Interviewer: The target is Glycosyl transferases group 1 from Thermophagus xiamenensis, possibly a single domain of it: MPNEKVLKLLKNSHVALLPTYADTYGYFVLEAQACGCPVISTDIRALPEINNNECGWIISVPKDKNGNGILKTAKDRKIFSTIIEKKLYSIVNEIILKPENILPKAEASIERIKKEHDPEKHANKLINIYVTSRK

The starting minibinder is: MESFEERFERAASEDGGFELYVEALGELVRYLVEAFLAERPFFINKESFEEAVEYVIENGEYSEEQREFLRALARELGEIPLPRAERRLN

Designer: Structures and binding effects here are all computed, with none tested experimentally.

Interviewer: The first design makes Leu32Trp, Phe42Ile and Phe43Leu. Leu32 grazes the target, Phe42 pairs backbones with target Leu17, and Phe43 rests on target Leu9, Leu10, Ala16 and Phe28. What happens?

Designer: The modelled interface is about the same, so the start remains the working design. Trp32 meets target Val92, while Leu43 loses target Phe28. Ile42 keeps the strand pairing, which needs no particular side chain.

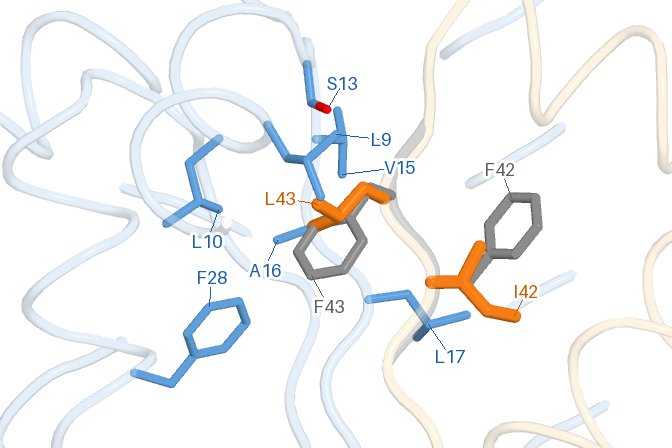
Phe43Leu and Phe42Ile near target Leu9, Leu17 and Phe28, with old side chains gray, new ones orange and target residues blue. Only one of the repeated predictions is pictured each time, with dashes for its possible hydrogen bonds; only those that persist from model to model count as bonds in the text.

Interviewer: What about Gly26Ala, Arg40Ile and Arg88Ile? Gly26 skims target Tyr89, Arg40 skims target Pro19, and Arg88 has no lasting contact.

Designer: Predicted binding hardly moves, and none is kept. Ala26 and Ile40 stay marginal. Ile88 reaches target Ala34, Ile113 and Lys114, with no evident payoff.

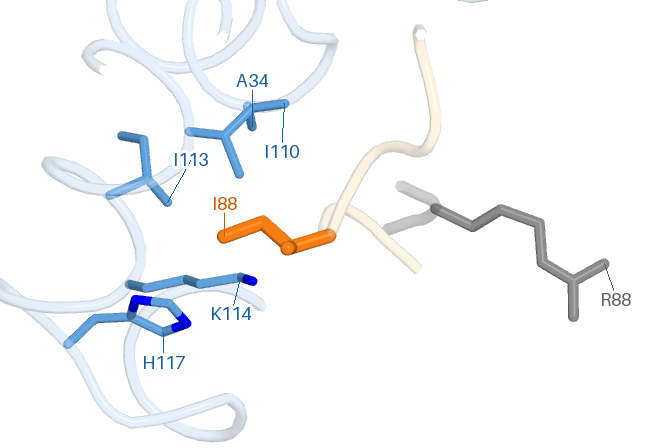
Arg88Ile near target Ala34, Ile113 and Lys114, with the old binder overlaid on the new pose.

Interviewer: And Phe42Leu, Asn45Leu and Leu82Gln? Phe42 lies against target Leu17, Asn45 hydrogen-bonds to target Ser13, and Leu82 touches target Asn12 and His14.

Designer: That is a much poorer predicted binder. Leu42 keeps only its backbone pairing, and Leu45 cannot make the side-chain hydrogen bond, though Gln82 bonds to target Ser13's backbone. Binder Arg30 also loses its salt bridge to target Glu85. Any of these losses could contribute.

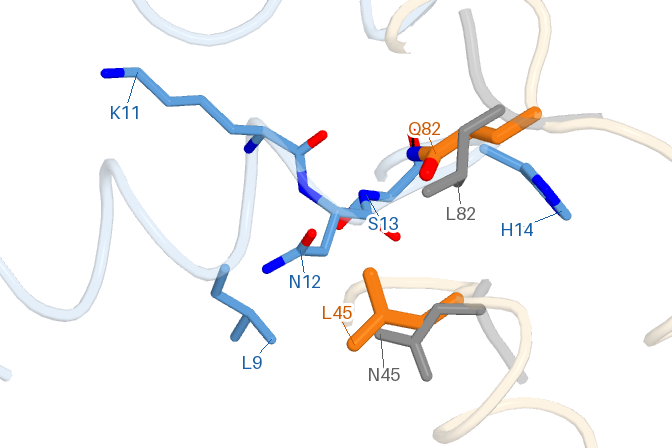
Leu82Gln and Asn45Leu around target Ser13 and His14.

Interviewer: Take Leu37Met and Leu77Phe. Leu37, on the second helix, touches target Phe80 and has a backbone hydrogen bond with target Tyr21. Leu77, on the fourth, touches target Ile96.

Designer: The modelled interface improves, and this becomes the working design. Met37 adds target Ser81 and a backbone hydrogen bond with target Arg77, while Phe77 lies against target His14 and Ile95. Longer hydrophobic side chains probably fill these sites better, though either edit could be responsible.

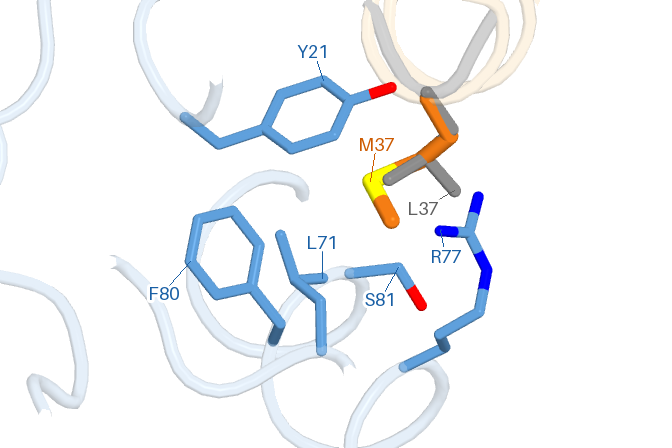
Leu37Met beside target Tyr21, Arg77, Phe80 and Ser81.

Interviewer: How about Leu73Ile and Arg84Ala? Leu73 makes no consistent contact, and Arg84 hydrogen-bonds to the backbone of target Lys11 and Ser13.

Designer: The modelled interaction holds level, and neither is kept. Ile73 only brushes target Ile96, and Ala84 lets go of the target, so the arginine's bonds seem dispensable.

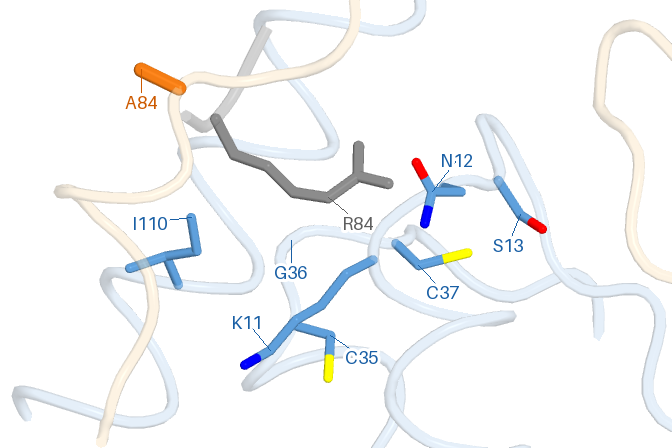
Arg84Ala near target Lys11 and Ser13.

Interviewer: What do Glu5Gly and Arg30Gln do? Glu5 sits loosely by target Leu97 and Lys98, and Arg30 forms the salt bridge with target Glu85.

Designer: They leave predicted binding much as it was, and the working design stands. Gly5 remains peripheral. Gln30 hydrogen-bonds to target Glu85, suggesting that a neutral polar partner can serve there.

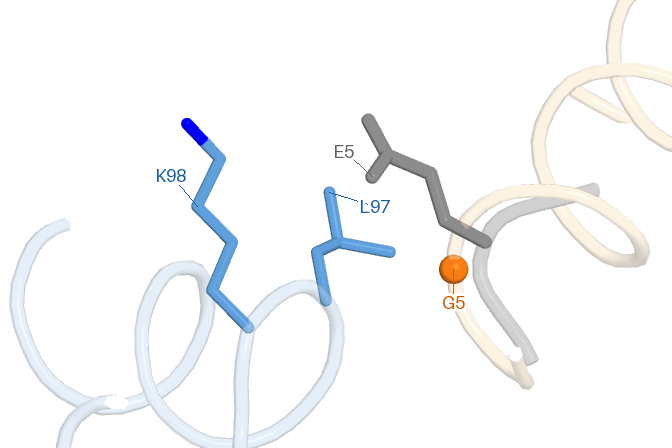
Glu5Gly beside target Leu97 and Lys98.

Interviewer: Consider Pro41Arg and Phe77Asn. Pro41, just before the binder's strand, touches target Pro19, and Phe77 contacts target His14 and Ile95.

Designer: The modelled interaction gets weaker. Arg41 adds target Tyr25 and Phe28, but Asn77 scarcely reaches its neighbours, and binder Phe36 and Met37 lose contacts with target Tyr21. A small polar residue probably covers the site at 77 poorly, and losing proline's rigidity may also matter.

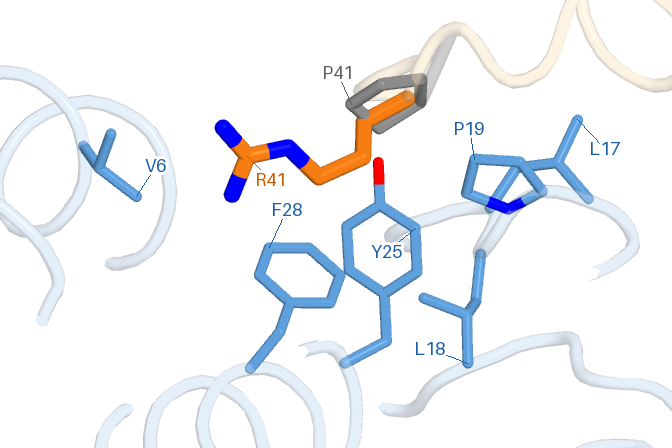
Pro41Arg near target Pro19, Tyr25 and Phe28.

Interviewer: And Leu25Tyr with Arg87Glu? Leu25 nestles against target Tyr89, Val92 and Asn93, while Arg87 grazes target Ile110.

Designer: The modelled interface deteriorates, and the pose shifts. Tyr25 moves over to target Asn93, Ile96 and Leu97, and binder Tyr21 loses its hold on the first two. Glu87 has no stable contact. The larger ring may be displacing a useful neighbour.

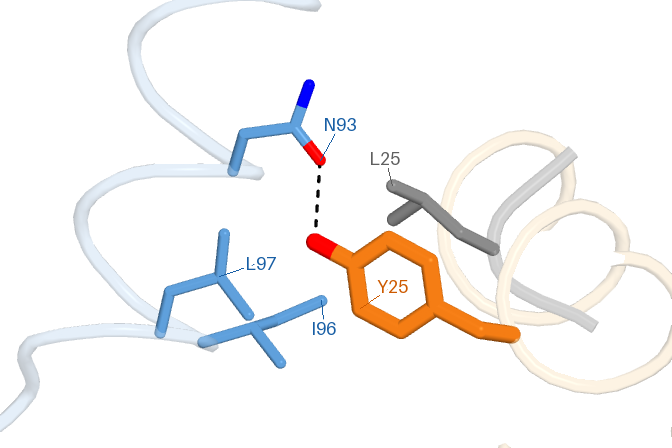
Leu25Tyr near target Asn93, Ile96 and Leu97, with the old binder overlaid on the new pose.

Interviewer: What about Phe36Val and Glu39Gly? Phe36 spans target Leu17, Leu18, Pro19, Tyr21, Thr42 and Ile84, and Glu39 hydrogen-bonds to target Tyr21.

Designer: Predicted binding is essentially unchanged, and neither edit carries forward. Gly39 makes only faint contact. Val36 keeps target Leu17 and Pro19 and gains backbone hydrogen bonding with target Thr20, which may offset the lost ring.

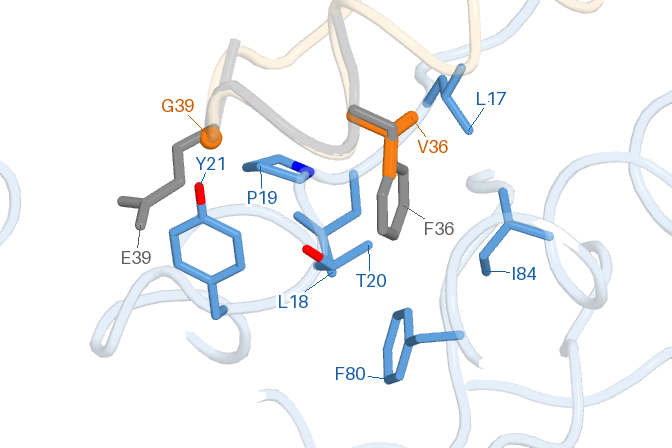
Phe36Val and Glu39Gly around target Leu17, Pro19, Thr20 and Tyr21.

Interviewer: Suppose we take Val22Trp, Phe42Tyr and Pro83Trp. Val22 skims target Tyr89, Phe42 pairs with target Leu17, and Pro83 touches target Leu103.

Designer: The result is a poorer predicted binder. Trp22 reaches target Asn93, Tyr42 keeps the pairing, and Trp83 spreads from target Cys35 to Ile110. Yet binder Arg30 loses its salt bridge and binder Phe36 loses target Leu18 and Tyr21, so the bulk may unsettle the fit elsewhere.

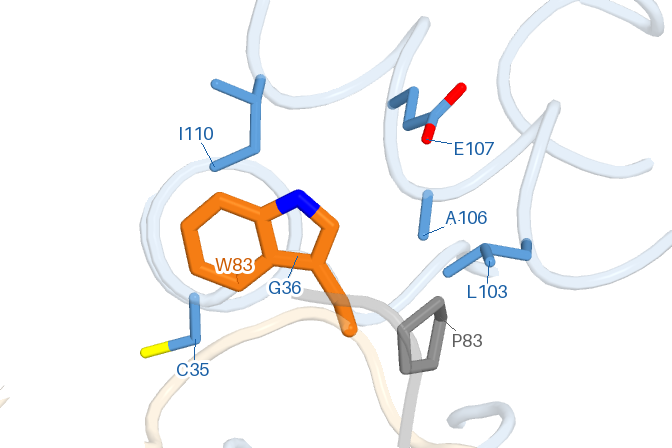
Pro83Trp among target Cys35, Leu103, Ala106 and Ile110.

Interviewer: How do Ile44Leu, Leu82Pro and Arg84Ala fare? Ile44 pairs backbones with target His14 and Val15. In the tail loop, Leu82 touches target Asn12, Ser13 and His14, and Arg84 bonds to the target's backbone.

Designer: The modelled interaction gets stronger, and all three enter the working design. Leu44 keeps the pairing and adds side-chain contact with target His14. Pro82 sits on target Asn12 and Ser13, Ala84 on target Lys11, and binder Pro83 moves to target His14 and Ala106. Proline may stiffen the loop in a useful shape, but no edit is isolated.

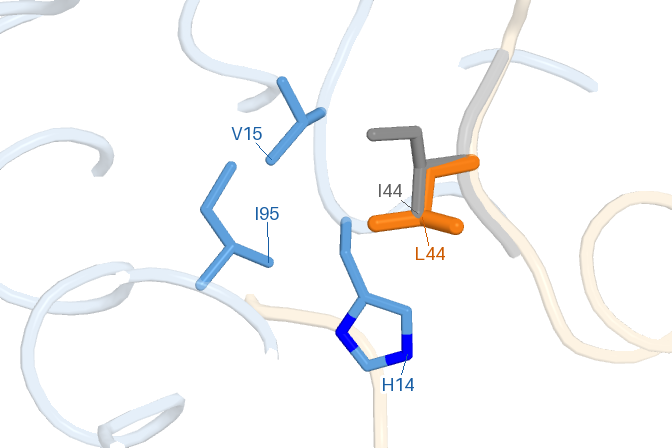
Ile44Leu beside target His14, Val15 and Ile95.

Interviewer: Now Phe36Val with Phe77Ile? Phe36 covers the patch around target Leu17, Pro19 and Ile84, and Phe77 still meets target His14 and Ile95.

Designer: This gives a poorer predicted binder. Val36 touches just target Leu17 and Thr20, and Ile77 shifts to target Ile96. Since Phe36Val was tolerated earlier, losing the ring at 77 is the likelier cause.

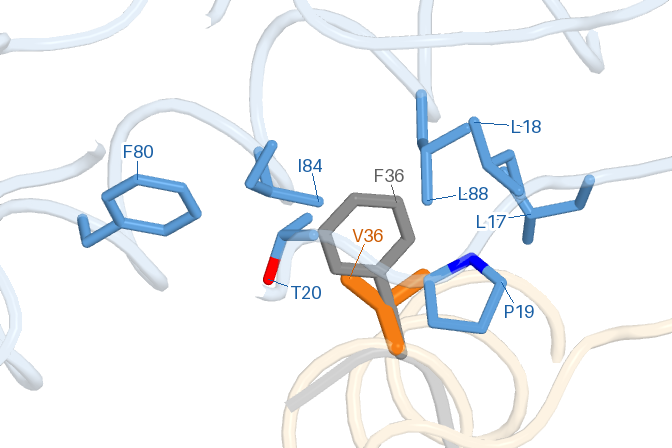
Phe36Val near target Leu17, Thr20 and Ile84.

Interviewer: And Glu9Leu with Glu86Ala? Glu9 has no regular target partner, and Glu86 leans on target Leu103.

Designer: The modelled interface neither gains nor loses appreciably, so the working design stays. Neither new residue holds onto the target, and the glutamate's contact seems to count for little.

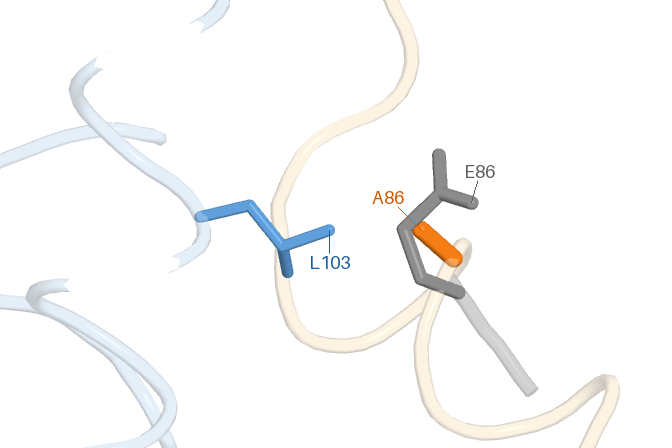
Glu86Ala beside target Leu103.

Interviewer: What of Leu25Trp, Arg40Phe and Pro83Asn? Leu25 contacts target Tyr89, Val92 and Asn93, Arg40 brushes target Pro19, and Pro83 touches target His14 and Ala106.

Designer: The modelled interface deteriorates sharply. Phe40 stays marginal, and Asn83 loses target His14. Trp25 takes over target Ile96 and Leu97 from binder Tyr21. That echoes Leu25Tyr and points to crowding, although a looser tail could contribute.

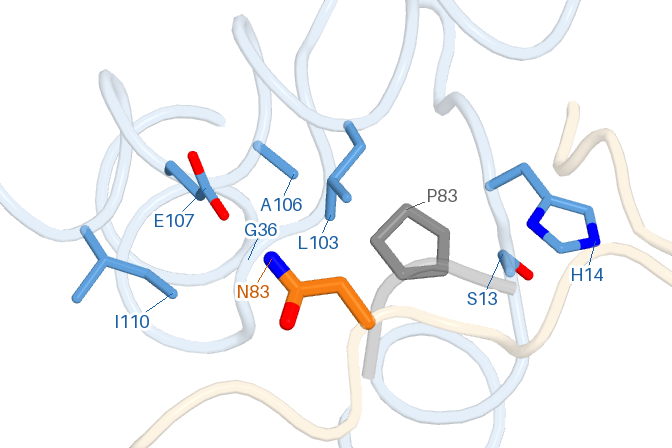
Pro83Asn near target His14 and Ala106.

Interviewer: Take Glu5Arg, Phe36Val and Glu86Ala. Glu5 has no persistent contact now, Phe36 covers the patch around target Leu17, and Glu86 touches target Leu103.

Designer: It is a comparable predicted binder, and nothing is adopted. Arg5 reaches target Leu97 and Lys98, though the lysine shares its charge, and Ala86 loses contact. Val36 retains only target Leu17, and the contacts don't explain why that costs so little.

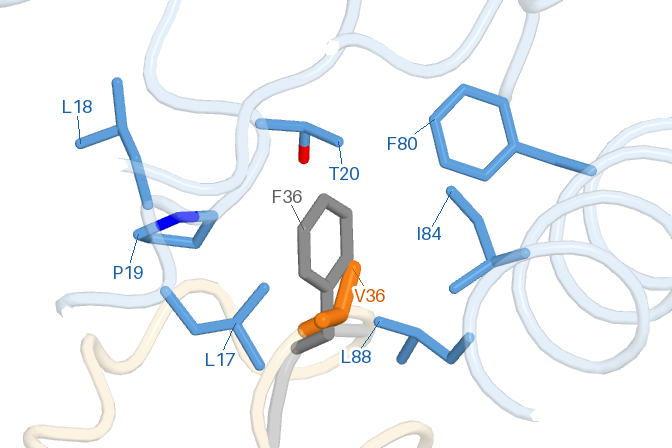
Phe36Val near target Leu17, Pro19 and Ile84.

Interviewer: How about Leu32Glu and Leu89Gly? Leu32 lies at the fringe of target Leu17, Leu88 and Val92, and Leu89 rests on target Ile110.

Designer: The modelled interaction gets far weaker. Glu32 presses against target Leu17, Gly89 loses its contact, and binder Arg30's salt bridge disappears. Placing a charge among hydrophobic side chains is probably costly, and releasing the tail may add to that.

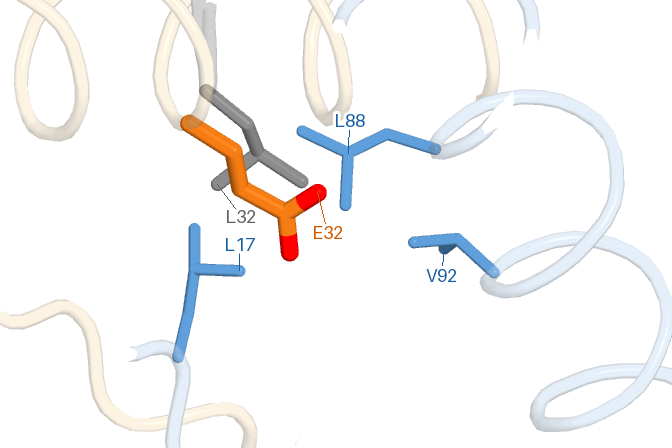
Leu32Glu among target Leu17, Leu88 and Val92.

Interviewer: And Leu28Tyr with Ala84Asn? Leu28 lightly touches target Val92 and Ile96, and Ala84 sits against target Lys11.

Designer: Here we get a far poorer predicted binder. Tyr28 contacts target Val92, and Asn84 hydrogen-bonds to the backbone of target Leu10, Lys11 and Cys35. However, binder Leu44 and Ile80 no longer lie snugly against target His14. The new side chains may disturb that region, though the contacts hardly explain so large a drop.

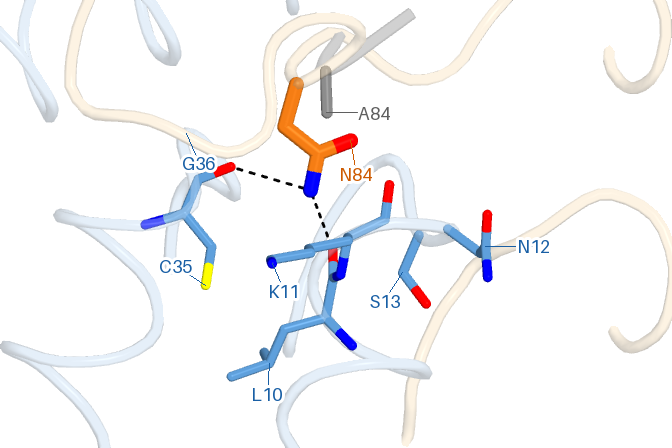
Ala84Asn near target Leu10, Lys11 and Cys35.

Interviewer: What about Phe77Leu and Pro82Leu, both starting residues? Phe77 touches target His14 and Ile95, and Pro82 touches target Asn12 and Ser13.

Designer: The modelled interface deteriorates. Leu77 has no dependable contact, and Leu82 meets target Asn12 and His14, while binder Pro83 loses target His14 and binder Ala84 loses target Lys11. This supports the ring, the proline or both.

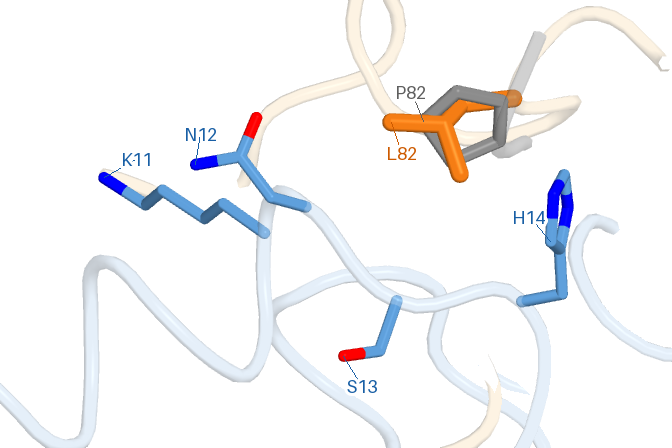
Pro82Leu beside target Asn12, Ser13 and His14.

Interviewer: Which design comes out best overall?

Designer: The one carrying Leu37Met, Ile44Leu, Leu77Phe, Leu82Pro and Arg84Ala. It is a better predicted binder than the start, with a confidently modelled interface: MESFEERFERAASEDGGFELYVEALGELVRYLVEAFMAERPFFLNKESFEEAVEYVIENGEYSEEQREFLRALAREFGEIPPPAAERRLN

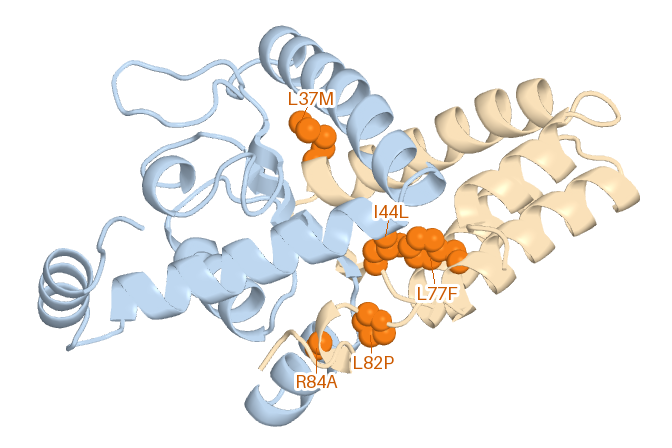
The final complex, with the target pale blue, the binder pale orange and changed side chains as orange spheres.

Interviewer: What does this target want from a binder?

Designer: The predictions favor a largely hydrophobic helix face, with binder Leu25, Val29, Val33 and Met37 along the target helix from Phe80 to Asn93. Binder Tyr21 hydrogen-bonds to target Asn93, and position 30 offers target Glu85 a polar partner. Position 36 accepts phenylalanine or valine.

They also favor binder residues 42 to 44 pairing as a strand with target His14 to Leu17, using hydrophobic side chains, followed by Asn45 bonding to target Ser13. Around target His14, they prefer binder Leu44, an aromatic ring at 77 and a compact Pro82, Pro83, Ala84 loop, with Leu89 resting on target Ile110.

Because the edits come in groups, the warnings are inferences: avoid large rings at binder positions 25 and 28, a charge at 32, smaller side chains at 77, and replacing the tail's prolines.